Scientist: The target is the HP domain of human actin-binding LIM protein 3: MREYKIYPYELLLVTTRGRNRLPKDVDRTRLERHLSQEEFYQVFGMTISEFDRLALWKRNELKKQARLF

The starting antibody Fv, numbered sequentially along each chain, is: VH: QVQLVQSGAEVKKPGSSVKVSCKASGYTFTSHTISWVRQAPGQGLEYLGYIRPIAGITNYNDKFKGRVTITADKSTSTAYMELSSLRSEDTAVYYCARLPGISPSDNEFVWGQGTMVTVSS VL: DVVMTQSPLSLPVTLGQPASISCRSSQSIVNADGNINLYWFQQRPGQSPRRLIYKVSNRASGVPDRFSGSGSGTDFTLKISRVEAEDVGVYYCMQYRQGTLTFGQGTKLEIK

Predicted complex (target, then binder):
């Protein structure tokens, strides 16, 4: 079972400086999994369960809006 | 102890803009969505849009898209709603509201006190 | 988009008698985790709305036990077992999803 180390939203942002500023132990294809339950809900307005039921294109759209893509 | 305090009443001319502030206290500002709602005299409640302050993500009611802008200032724990191109039918009390969080114990939907905006020529 | 429809829009009630207000959504508002963010608000004349019932059936703090909420899926009901003079006002159902709020039209409760 994979556990994701939790980071504050600000440490997971994909900025103009690129992904090289991210903590080295993150899954760069699943940055959103490194959010606490509370921050995930506040970033996306839904739970992880609700998010995972969305189509891939919609999940990617939401991640881009949140700068986690 | 959660509190939303809104800016004071405004009187505006048609075609102008209004910006209403909503200062939050008693909780961590980025931990909850702020939604904006209005109520015209004798009418029901009407949703305008929201902001999720943590990421600055907004959404707007299509009826108002293009005229409503919602922002937040994390450093002052304040959300703002700006309505442009005002018309007489925009005369209403404008509310901000803090939505509940994800926690089962966090069930509090908190209203601001309301801001009367009157649009008259 | 979800539409919330209340009935009746006007509800004259004899003091001490029960009252019932219906709220229907245009589509299911049950979240993937089984939660339903369906709220009832009471707005007394000249006041801001106040929370009456949260998450379908939970009374807010300070709300008398003569108020109850119920429902599932698309059909929800607010009941007042014995209407008192202080209950005069407008009642709104509301659902929210991902921060978007949708209100019913309101039901004006009056003592006849």
């Amino acid at each position: 079972m994979r556990e994701y180390k939790i980071y504050p939203y600000e440490l997971l942002l994909v900025t103009t400086r690129g992904r090289n500023r991210l903590p080295k132990d993150v899954d760069r294809t699943r940055l959103e999994r490194h959010l606490s339950q509370e921050e995930f809900y506040q970033v996306f307005g839904m739970t992880i369960s609700e998010f995972d039921r969305l189509a891939l294109w919609k999940r990617n759209e939401l991640k881009k809006q949140a700068r986690l893509f | 102890q959660v509190q939303l305090v809104q800016s004071g009443a405004e009187v505006k001319k048609p075609g102008s803009s209004v910006k209403v502030s909503c200062k939050a206290s008693g909780y961590t500002f980025t931990s909850h969505t702020i939604s904006w709602v209005r109520q015209a005299p004798g009418q029901g409640l009407e949703y305008l849009g929201y902001i999720r302050p943590i990421a600055g993500i907004t959404n707007y009611n299509d009826k108002f898209k293009g005229r409503v802008t919602i922002t937040a200032d994390k450093s002052t724990s304040t959300a703002y709603m700006e309505l442009s191109s005002l018309r007489s039918e925009d005369t209403a009390v404008y509310y901000c509201a803090r939505l509940p969080g994800i926690s089962p114990s966090d069930n509090e939907f908190v209203w601001g006190q309301g801001t009367m905006v009157t649009v008259s020529s | 988009d979800v539409v919330m429809t209340q009935s009746p829009l006007s509800l004259p009630v004899t003091l001490g008698q029960p009252a019932s207000i219906s709220c229907r959504s245009s589509q299911s508002i049950v979240n993937a985790d089984g939660n339903i963010n369906l709220y009832w608000f009471q707005q007394r004349p000249g006041q801001s709305p106040r929370r009456l019932i949260y998450k379908v059936s939970n009374r807010a703090s300070g709300v008398p036990d003569r108020f109850s909420g119920s429902g599932s899926g698309t059909d929800f009901t607010l009941k007042i077992s014995r209407v008192e003079a202080e209950d005069v006002g407008v009642y709104y159902c509301m659902q929210y999803r991902q921060g978007t709020l949708t209100f019913g039209q309101g039901t004006k409760l009056e003592i006849k």

Colleague: Nothing here is measured experimentally; structures and binding effects are all computational predictions.

Scientist: Does VH I102L with VL Q98R/G99L improve or worsen predicted binding?

Colleague: It improves it, making this the baseline. VL Leu99 reaches target Tyr41 and Gly45, where glycine had no lasting contact. VH Leu102 keeps target Gln37 and Tyr41, while VL Arg98 keeps only target Met46. The added nonpolar surface may help, though no single mutation can be credited.

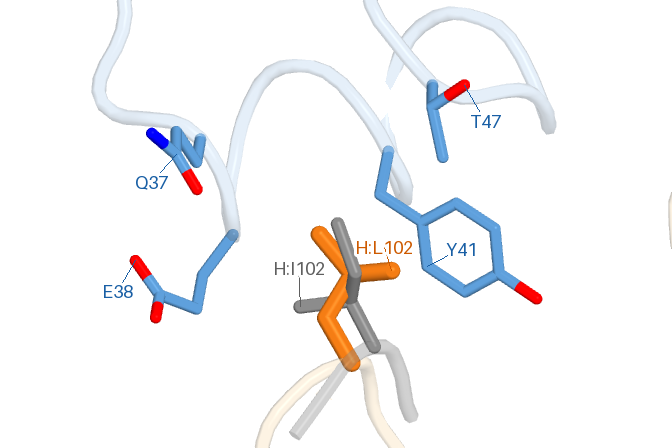
VH I102L, old side chain gray and new orange, with target Gln37, Glu38, Tyr41 and Thr47 in blue. Here and below, any dashes link polar atoms that lie close in one sampled model; only those that persist from model to model count as bonds in the text.

Scientist: Should I expect VL A32S/Y96M/R98N to leave binding intact, or change it?

Colleague: Expect it intact, so the baseline stays. VL Ser32 trades packing against target Glu50 for a hydrogen bond to Arg53. Neither VL Met96 nor VL Asn98 holds a contact, suggesting that their predecessors contribute little.

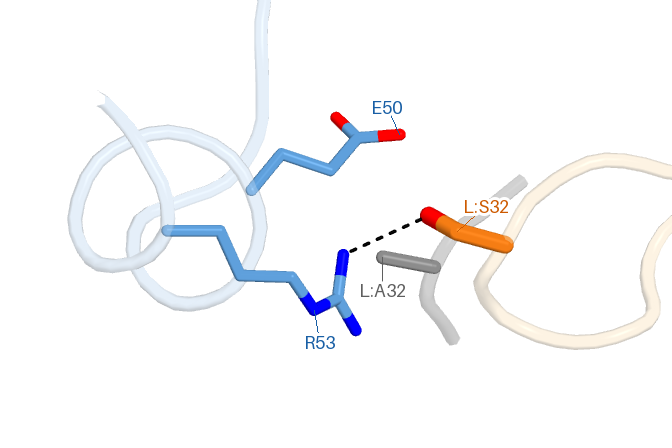
VL A32S beside target Glu50 and Arg53.

Scientist: Is VH S31L expected to keep, gain or lose binding?

Colleague: Likely to gain, and it is carried forward. Serine only grazed target Gln42. Leucine lies against target Glu38 and Glu39, and its backbone hydrogen-bonds to Gln42. Glutamate has a nonpolar stem beneath its charge, which may suit leucine.

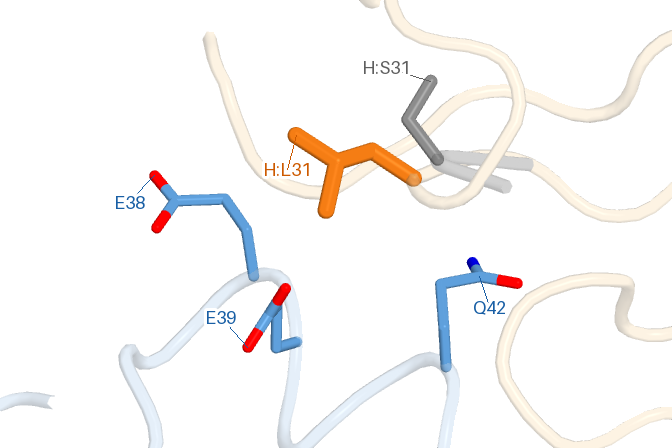
VH S31L with target Glu38, Glu39 and Gln42.

Scientist: What is the predicted binding consequence of VH L31K/L102I with VL D33E?

Colleague: Decline. VH Lys31 forms a salt bridge with target Glu38 but gives up Glu39, and VH Ile102 loses target Gln37. VL Glu33 hydrogen-bonds to target Thr47 yet remains near the like-charged Glu50. VH positions 31, 33 and 52 all lose hydrogen bonds to target Gln42, which may outweigh the gains.

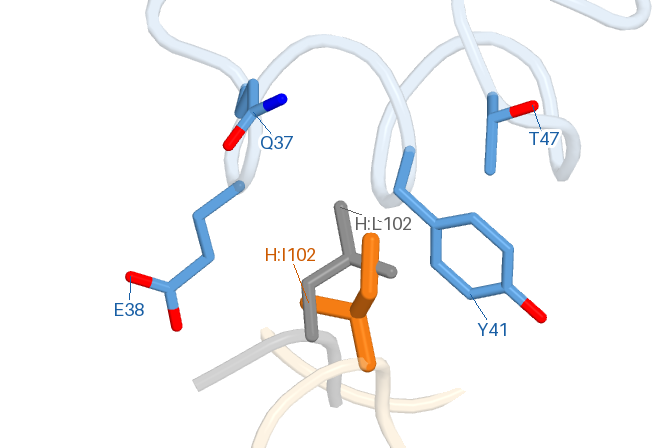
VH L102I with target Gln37, Glu38, Tyr41 and Thr47.

Scientist: Is VH A55I with VL N31S/D33N predicted to bind less well than the baseline?

Colleague: Yes, far less well. VH Ala55 rested on target Tyr9, and both VL residues lay near target Glu50. The variant cannot be placed reliably, so contacts cannot explain the drop.

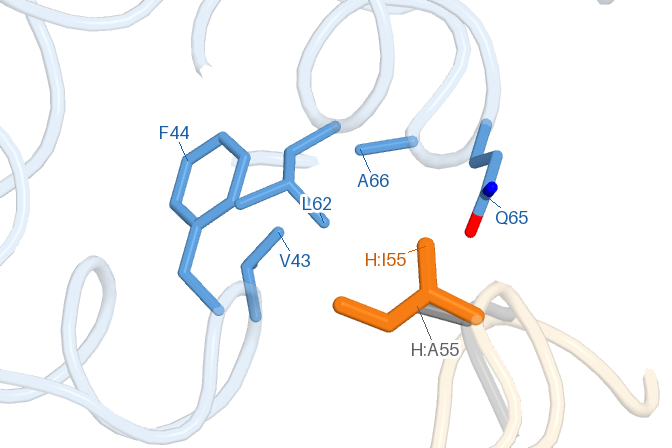
VH A55I, old binder overlaid on the new pose, near target Val43, Phe44 and Ala66.

Scientist: Does VH H32S/I54L improve the computed affinity?

Colleague: No, it drops. VH Leu54 meets the same target residues as isoleucine: Tyr9, Glu39, Gln42 and Val43. VH position 32 still only brushes target Gln42. However, VH Thr33 loses its hydrogen bonds to that glutamine and VH Leu31 loses target Glu39, so the altered shapes may disturb their neighbors.

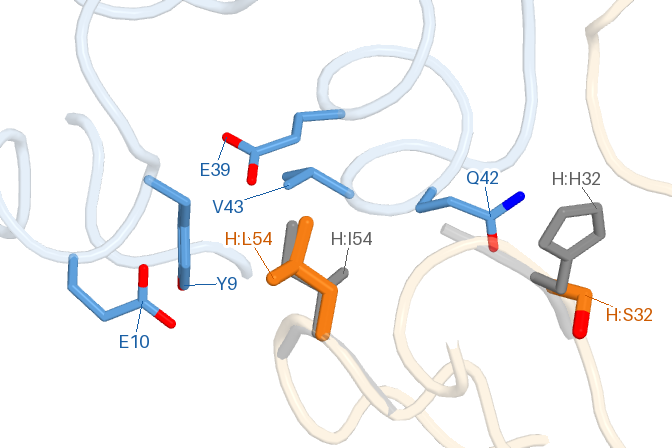
VH H32S/I54L with target Tyr9, Glu39, Gln42 and Val43.

Scientist: Does VL A32Y improve or worsen modelled binding?

Colleague: Neither; it looks neutral. Tyrosine retains alanine's contact with target Glu50 and adds Arg53. There seems to be room for a ring but little reward, and alanine stays.

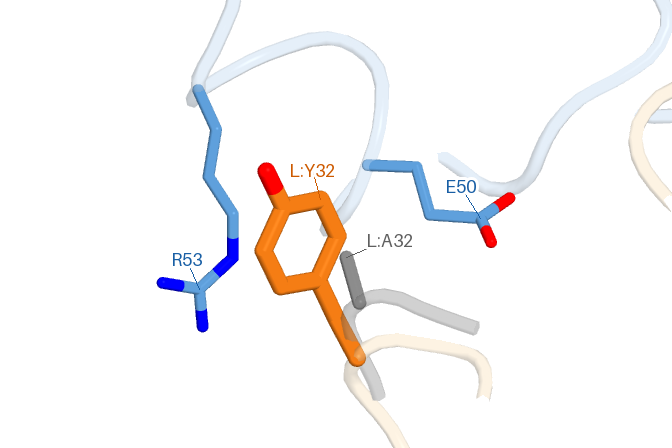
VL A32Y beside target Glu50 and Arg53.

Scientist: Should I expect VH T30N/L102K/S103Y to change binding?

Colleague: Yes, for the worse in the prediction. VH Lys102 keeps target Tyr41 but loses Gln37 and Glu38. VH Tyr103 gains a hydrogen bond to target Glu38, while VH position 30 remains peripheral. The binder shifts and VH Leu31 leaves both target glutamates; the new bond apparently cannot repay the lost packing.

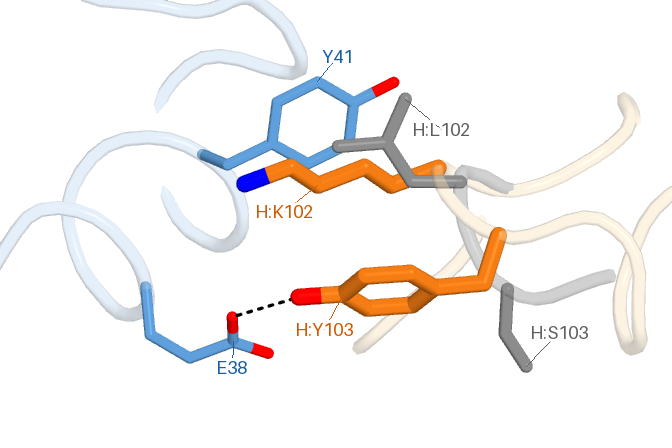
VH L102K/S103Y, old binder overlaid on the new pose, with target Glu38 and Tyr41.

Scientist: Is VH A55F/I57S with VL L99T expected to keep, gain or lose binding?

Colleague: Likely to lose a great deal. VH Ala55 touched target Tyr9, VH Ile57 skimmed target Val43, and VL Leu99 lay against target Tyr41. No dependable arrangement emerges afterward. Crowding by phenylalanine is possible, but the cause is unresolved.

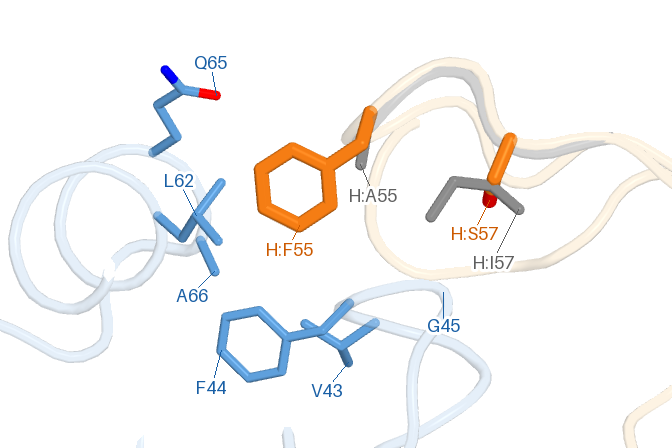
VH A55F/I57S, old binder overlaid on the new pose, near target Val43, Phe44 and Gln65.

Scientist: Give me a verdict on the predicted effect of VH R52V with VL A32E/R98L.

Colleague: Decline, and a large one. VH Arg52 hydrogen-bonded to the backbone of target Gln42 and Val43. Valine's side chain cannot, and simply rests against target Phe44 and Gly45. The binder shifts, with VL Glu32 reaching target Ser49 and VL Leu98 meeting target Glu50 and Leu54. Losing arginine's bonds is a plausible cause.

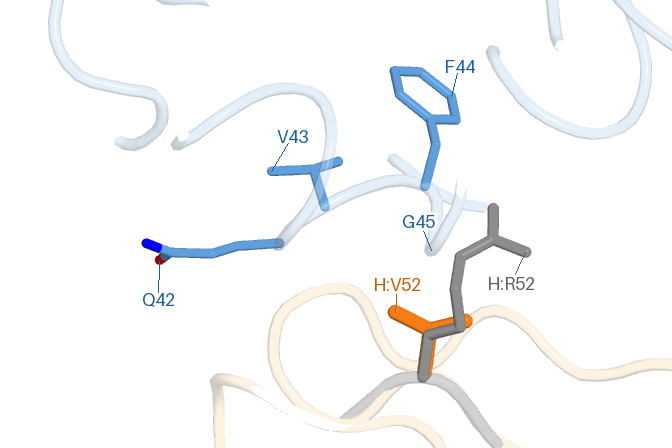
VH R52V, old binder overlaid on the new pose, with target Gln42, Val43, Phe44 and Gly45.

Scientist: Is VH R52E predicted to bind less well than the baseline?

Colleague: Yes, much less well, with no trustworthy placement. Arginine can donate hydrogen bonds to the backbone carbonyls of target Gln42 and Val43. Glutamate cannot, and its negative charge probably suits those oxygens poorly.

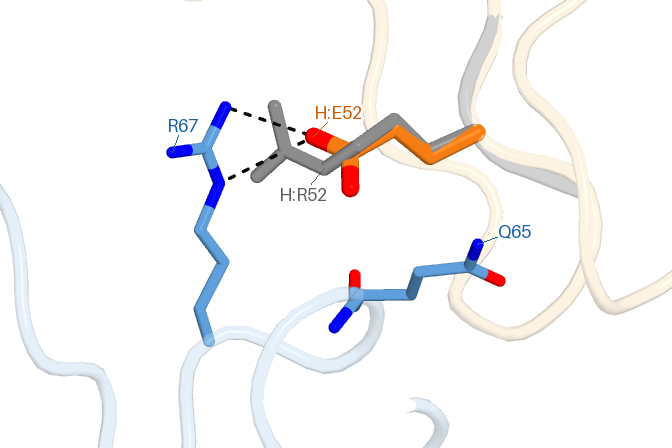
VH R52E, old binder overlaid on the new pose, near target Gln65 and Arg67.

Scientist: Does VH L31T with VL A32S/D33E improve predicted affinity?

Colleague: No, it drops sharply. VH Thr31 touches target Gln42 instead of the glutamates, VL Ser32 hydrogen-bonds to target Arg53, and VL Glu33 hardly reaches target Thr47. Perhaps more importantly, VH Thr33 loses its bonds to target Gln42, and VH Arg52 its bond to target Val43.

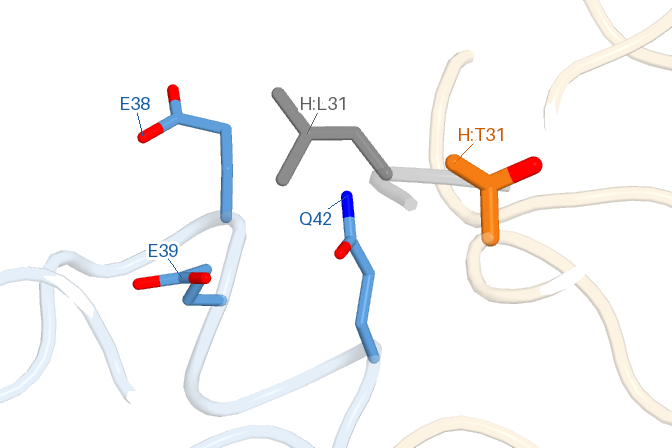
VH L31T with target Glu38, Glu39 and Gln42.

Scientist: Does VH A55V with VL R97L improve or worsen computed binding?

Colleague: It improves it slightly, and both mutations join the baseline. VH Val55 keeps target Tyr9 and adds Val43, plausibly filling out a hydrophobic contact. VL position 97 has no stable contact before or after, though it could act indirectly. VL Asp33 gains a hydrogen bond to target Thr47, while VL Leu99 leaves target Tyr41.

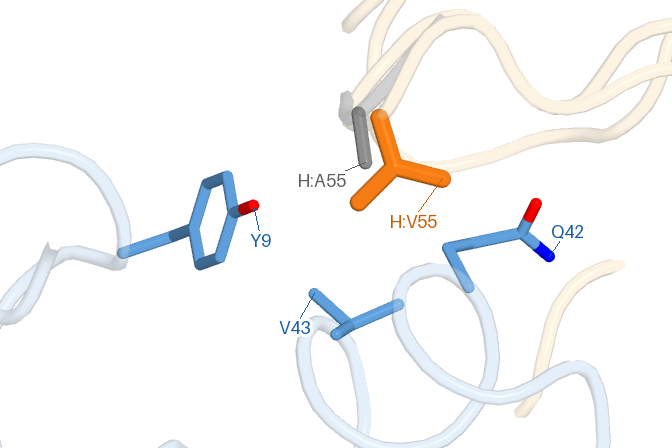
VH A55V with target Tyr9, Gln42 and Val43.

Scientist: Should I expect VH L31T alone to leave binding intact?

Colleague: Yes, it is predicted intact, and leucine stays. Threonine gives up the packing on target Glu38 and Glu39 and the bond to Gln42, but the backbones of VH Leu102 and VH Ser103 now bond to target Glu38. That may compensate, so leucine is not indispensable.

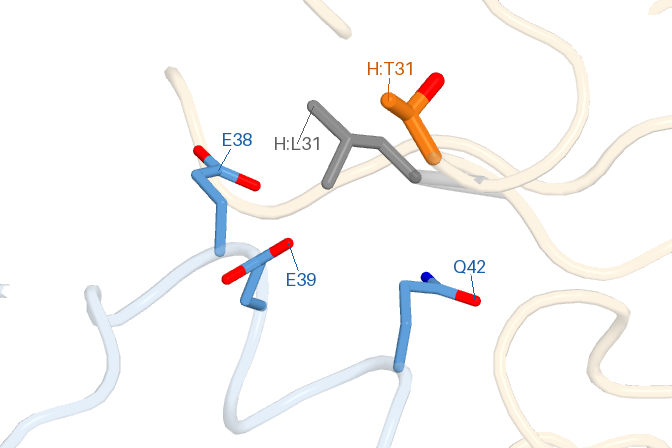
VH L31T beside target Glu38, Glu39 and Gln42.

Scientist: Is VH V55I expected to keep, gain or lose binding?

Colleague: Likely to keep it; valine stays. Isoleucine exchanges target Tyr9 and Val43 for Ala66, and the same backbone bonds to target Glu38 appear. This suggests that isoleucine alone does not explain the earlier loss involving VH A55I, although the baseline differs.

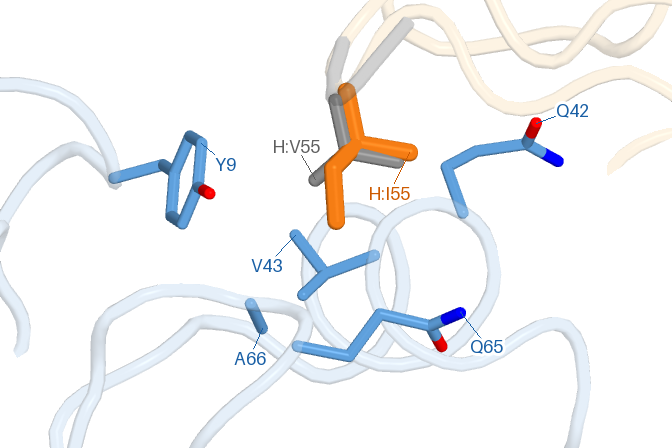
VH V55I with target Tyr9, Val43 and Ala66.

Scientist: What does VH I54V do to modelled binding?

Colleague: Decline, a steep one. Isoleucine spanned target Tyr9, Glu39, Gln42 and Val43. Valine touches only target Tyr9 and Ala66, and the binder sits differently. Since leucine also appears in a poorer variant, both size and branching probably matter here.

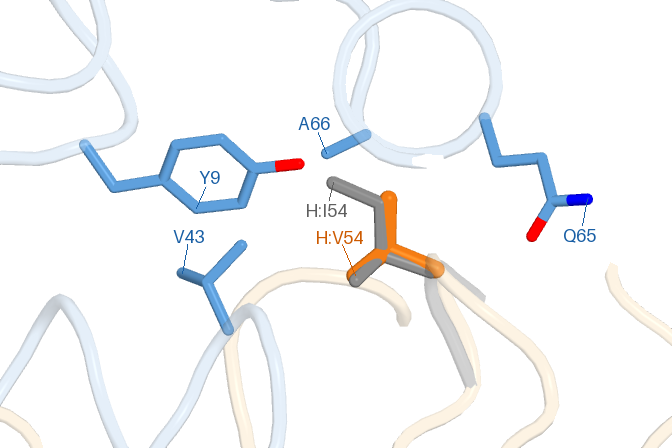
VH I54V, old binder overlaid on the new pose, with target Tyr9, Val43, Gln65 and Ala66.

Scientist: Is VH I57N with VL Y96I/L99Y predicted to bind less well than the baseline?

Colleague: Yes, by a wide margin. VL Tyr99 keeps target Gly45 and adds packing on Tyr41 and a hydrogen bond to its backbone. VH position 57 and VL position 96 lose only faint contacts. The cost may lie elsewhere: VH Thr33 loses its backbone bond to target Gln42, VH Arg52 leaves target Gly45, and VH Val55 leaves target Tyr9.

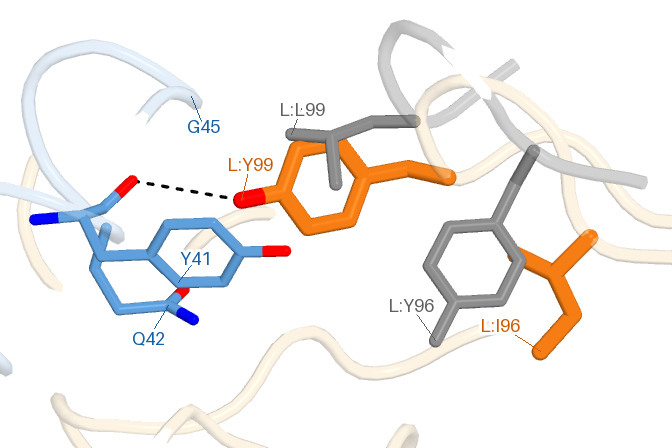
VL Y96I/L99Y with target Tyr41, Gln42 and Gly45.

Scientist: Does VH R52F/G101R improve the expected affinity?

Colleague: No, it falls. VH Arg101, replacing a glycine that skimmed target Tyr41, forms salt bridges with target Glu10 and Glu39 in a different binding arrangement. VH Phe52 lies against target Tyr9, Gln42 and Val43, but this packing seemingly cannot replace arginine's hydrogen bonds.

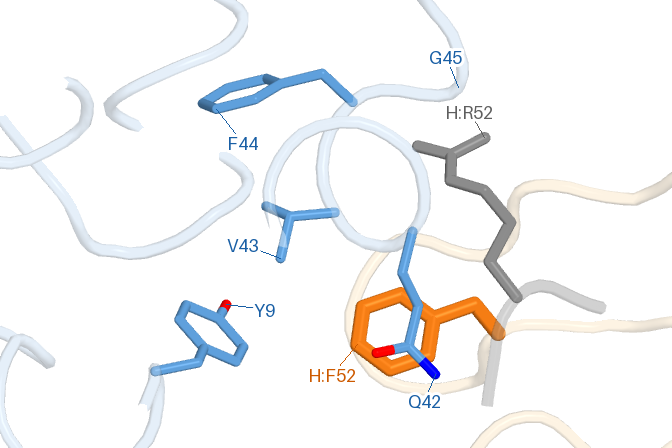
VH R52F with target Tyr9, Gln42, Val43 and Gly45.

Scientist: Does VL A32S improve or worsen predicted binding?

Colleague: Neither, so alanine stays. Serine hydrogen-bonds to target Glu50 and Arg53, where alanine packed, and retains the backbone bond to that arginine. The new bonds may merely replace ones with water.

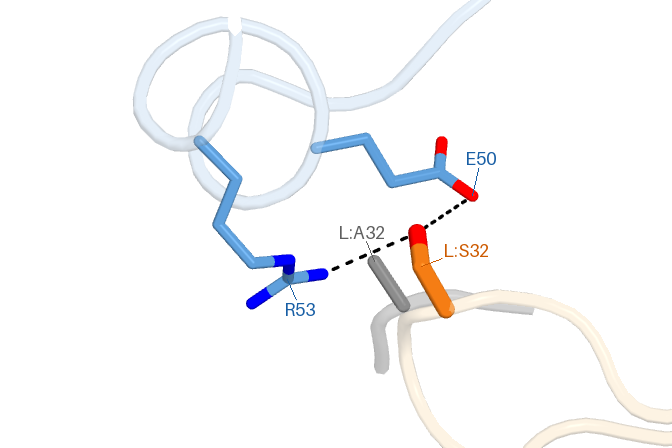
VL A32S with target Glu50 and Arg53.

Scientist: Which design is best overall?

Colleague: The one carrying VH S31L/A55V/I102L and VL R97L/Q98R/G99L, predicted to bind far better than the start, with a confidently modelled interface: VH: QVQLVQSGAEVKKPGSSVKVSCKASGYTFTLHTISWVRQAPGQGLEYLGYIRPIVGITNYNDKFKGRVTITADKSTSTAYMELSSLRSEDTAVYYCARLPGLSPSDNEFVWGQGTMVTVSS VL: DVVMTQSPLSLPVTLGQPASISCRSSQSIVNADGNINLYWFQQRPGQSPRRLIYKVSNRASGVPDRFSGSGSGTDFTLKISRVEAEDVGVYYCMQYLRLTLTFGQGTKLEIK

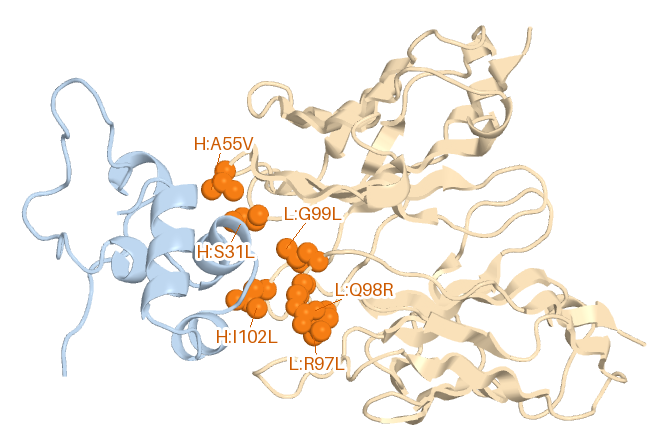
The whole final complex, target pale blue and binder pale orange, with side chains that differ from the start as orange spheres.

Scientist: What does this target want from a binder?

Colleague: The predictions favor a grip centered on target Gln42 and Val43. VH Arg52 donates hydrogen bonds to their backbone, VH Thr33 bonds to the glutamine, and VH Ile54 fits against both, along with target Tyr9 and Glu39.

Around that core they favor aliphatic side chains: valine or isoleucine at VH 55, leucine at VH 102 against target Gln37 and Tyr41, and leucine at VL 99 against target Gly45, though those two leucines are never assessed alone. At VH 31, leucine beats serine, and threonine also serves. VL 32 accepts alanine, serine or tyrosine.

They disfavor replacing VH Arg52, reshaping VH Ile54, and adding salt bridges or hydrogen bonds at the expense of the network around target Gln42.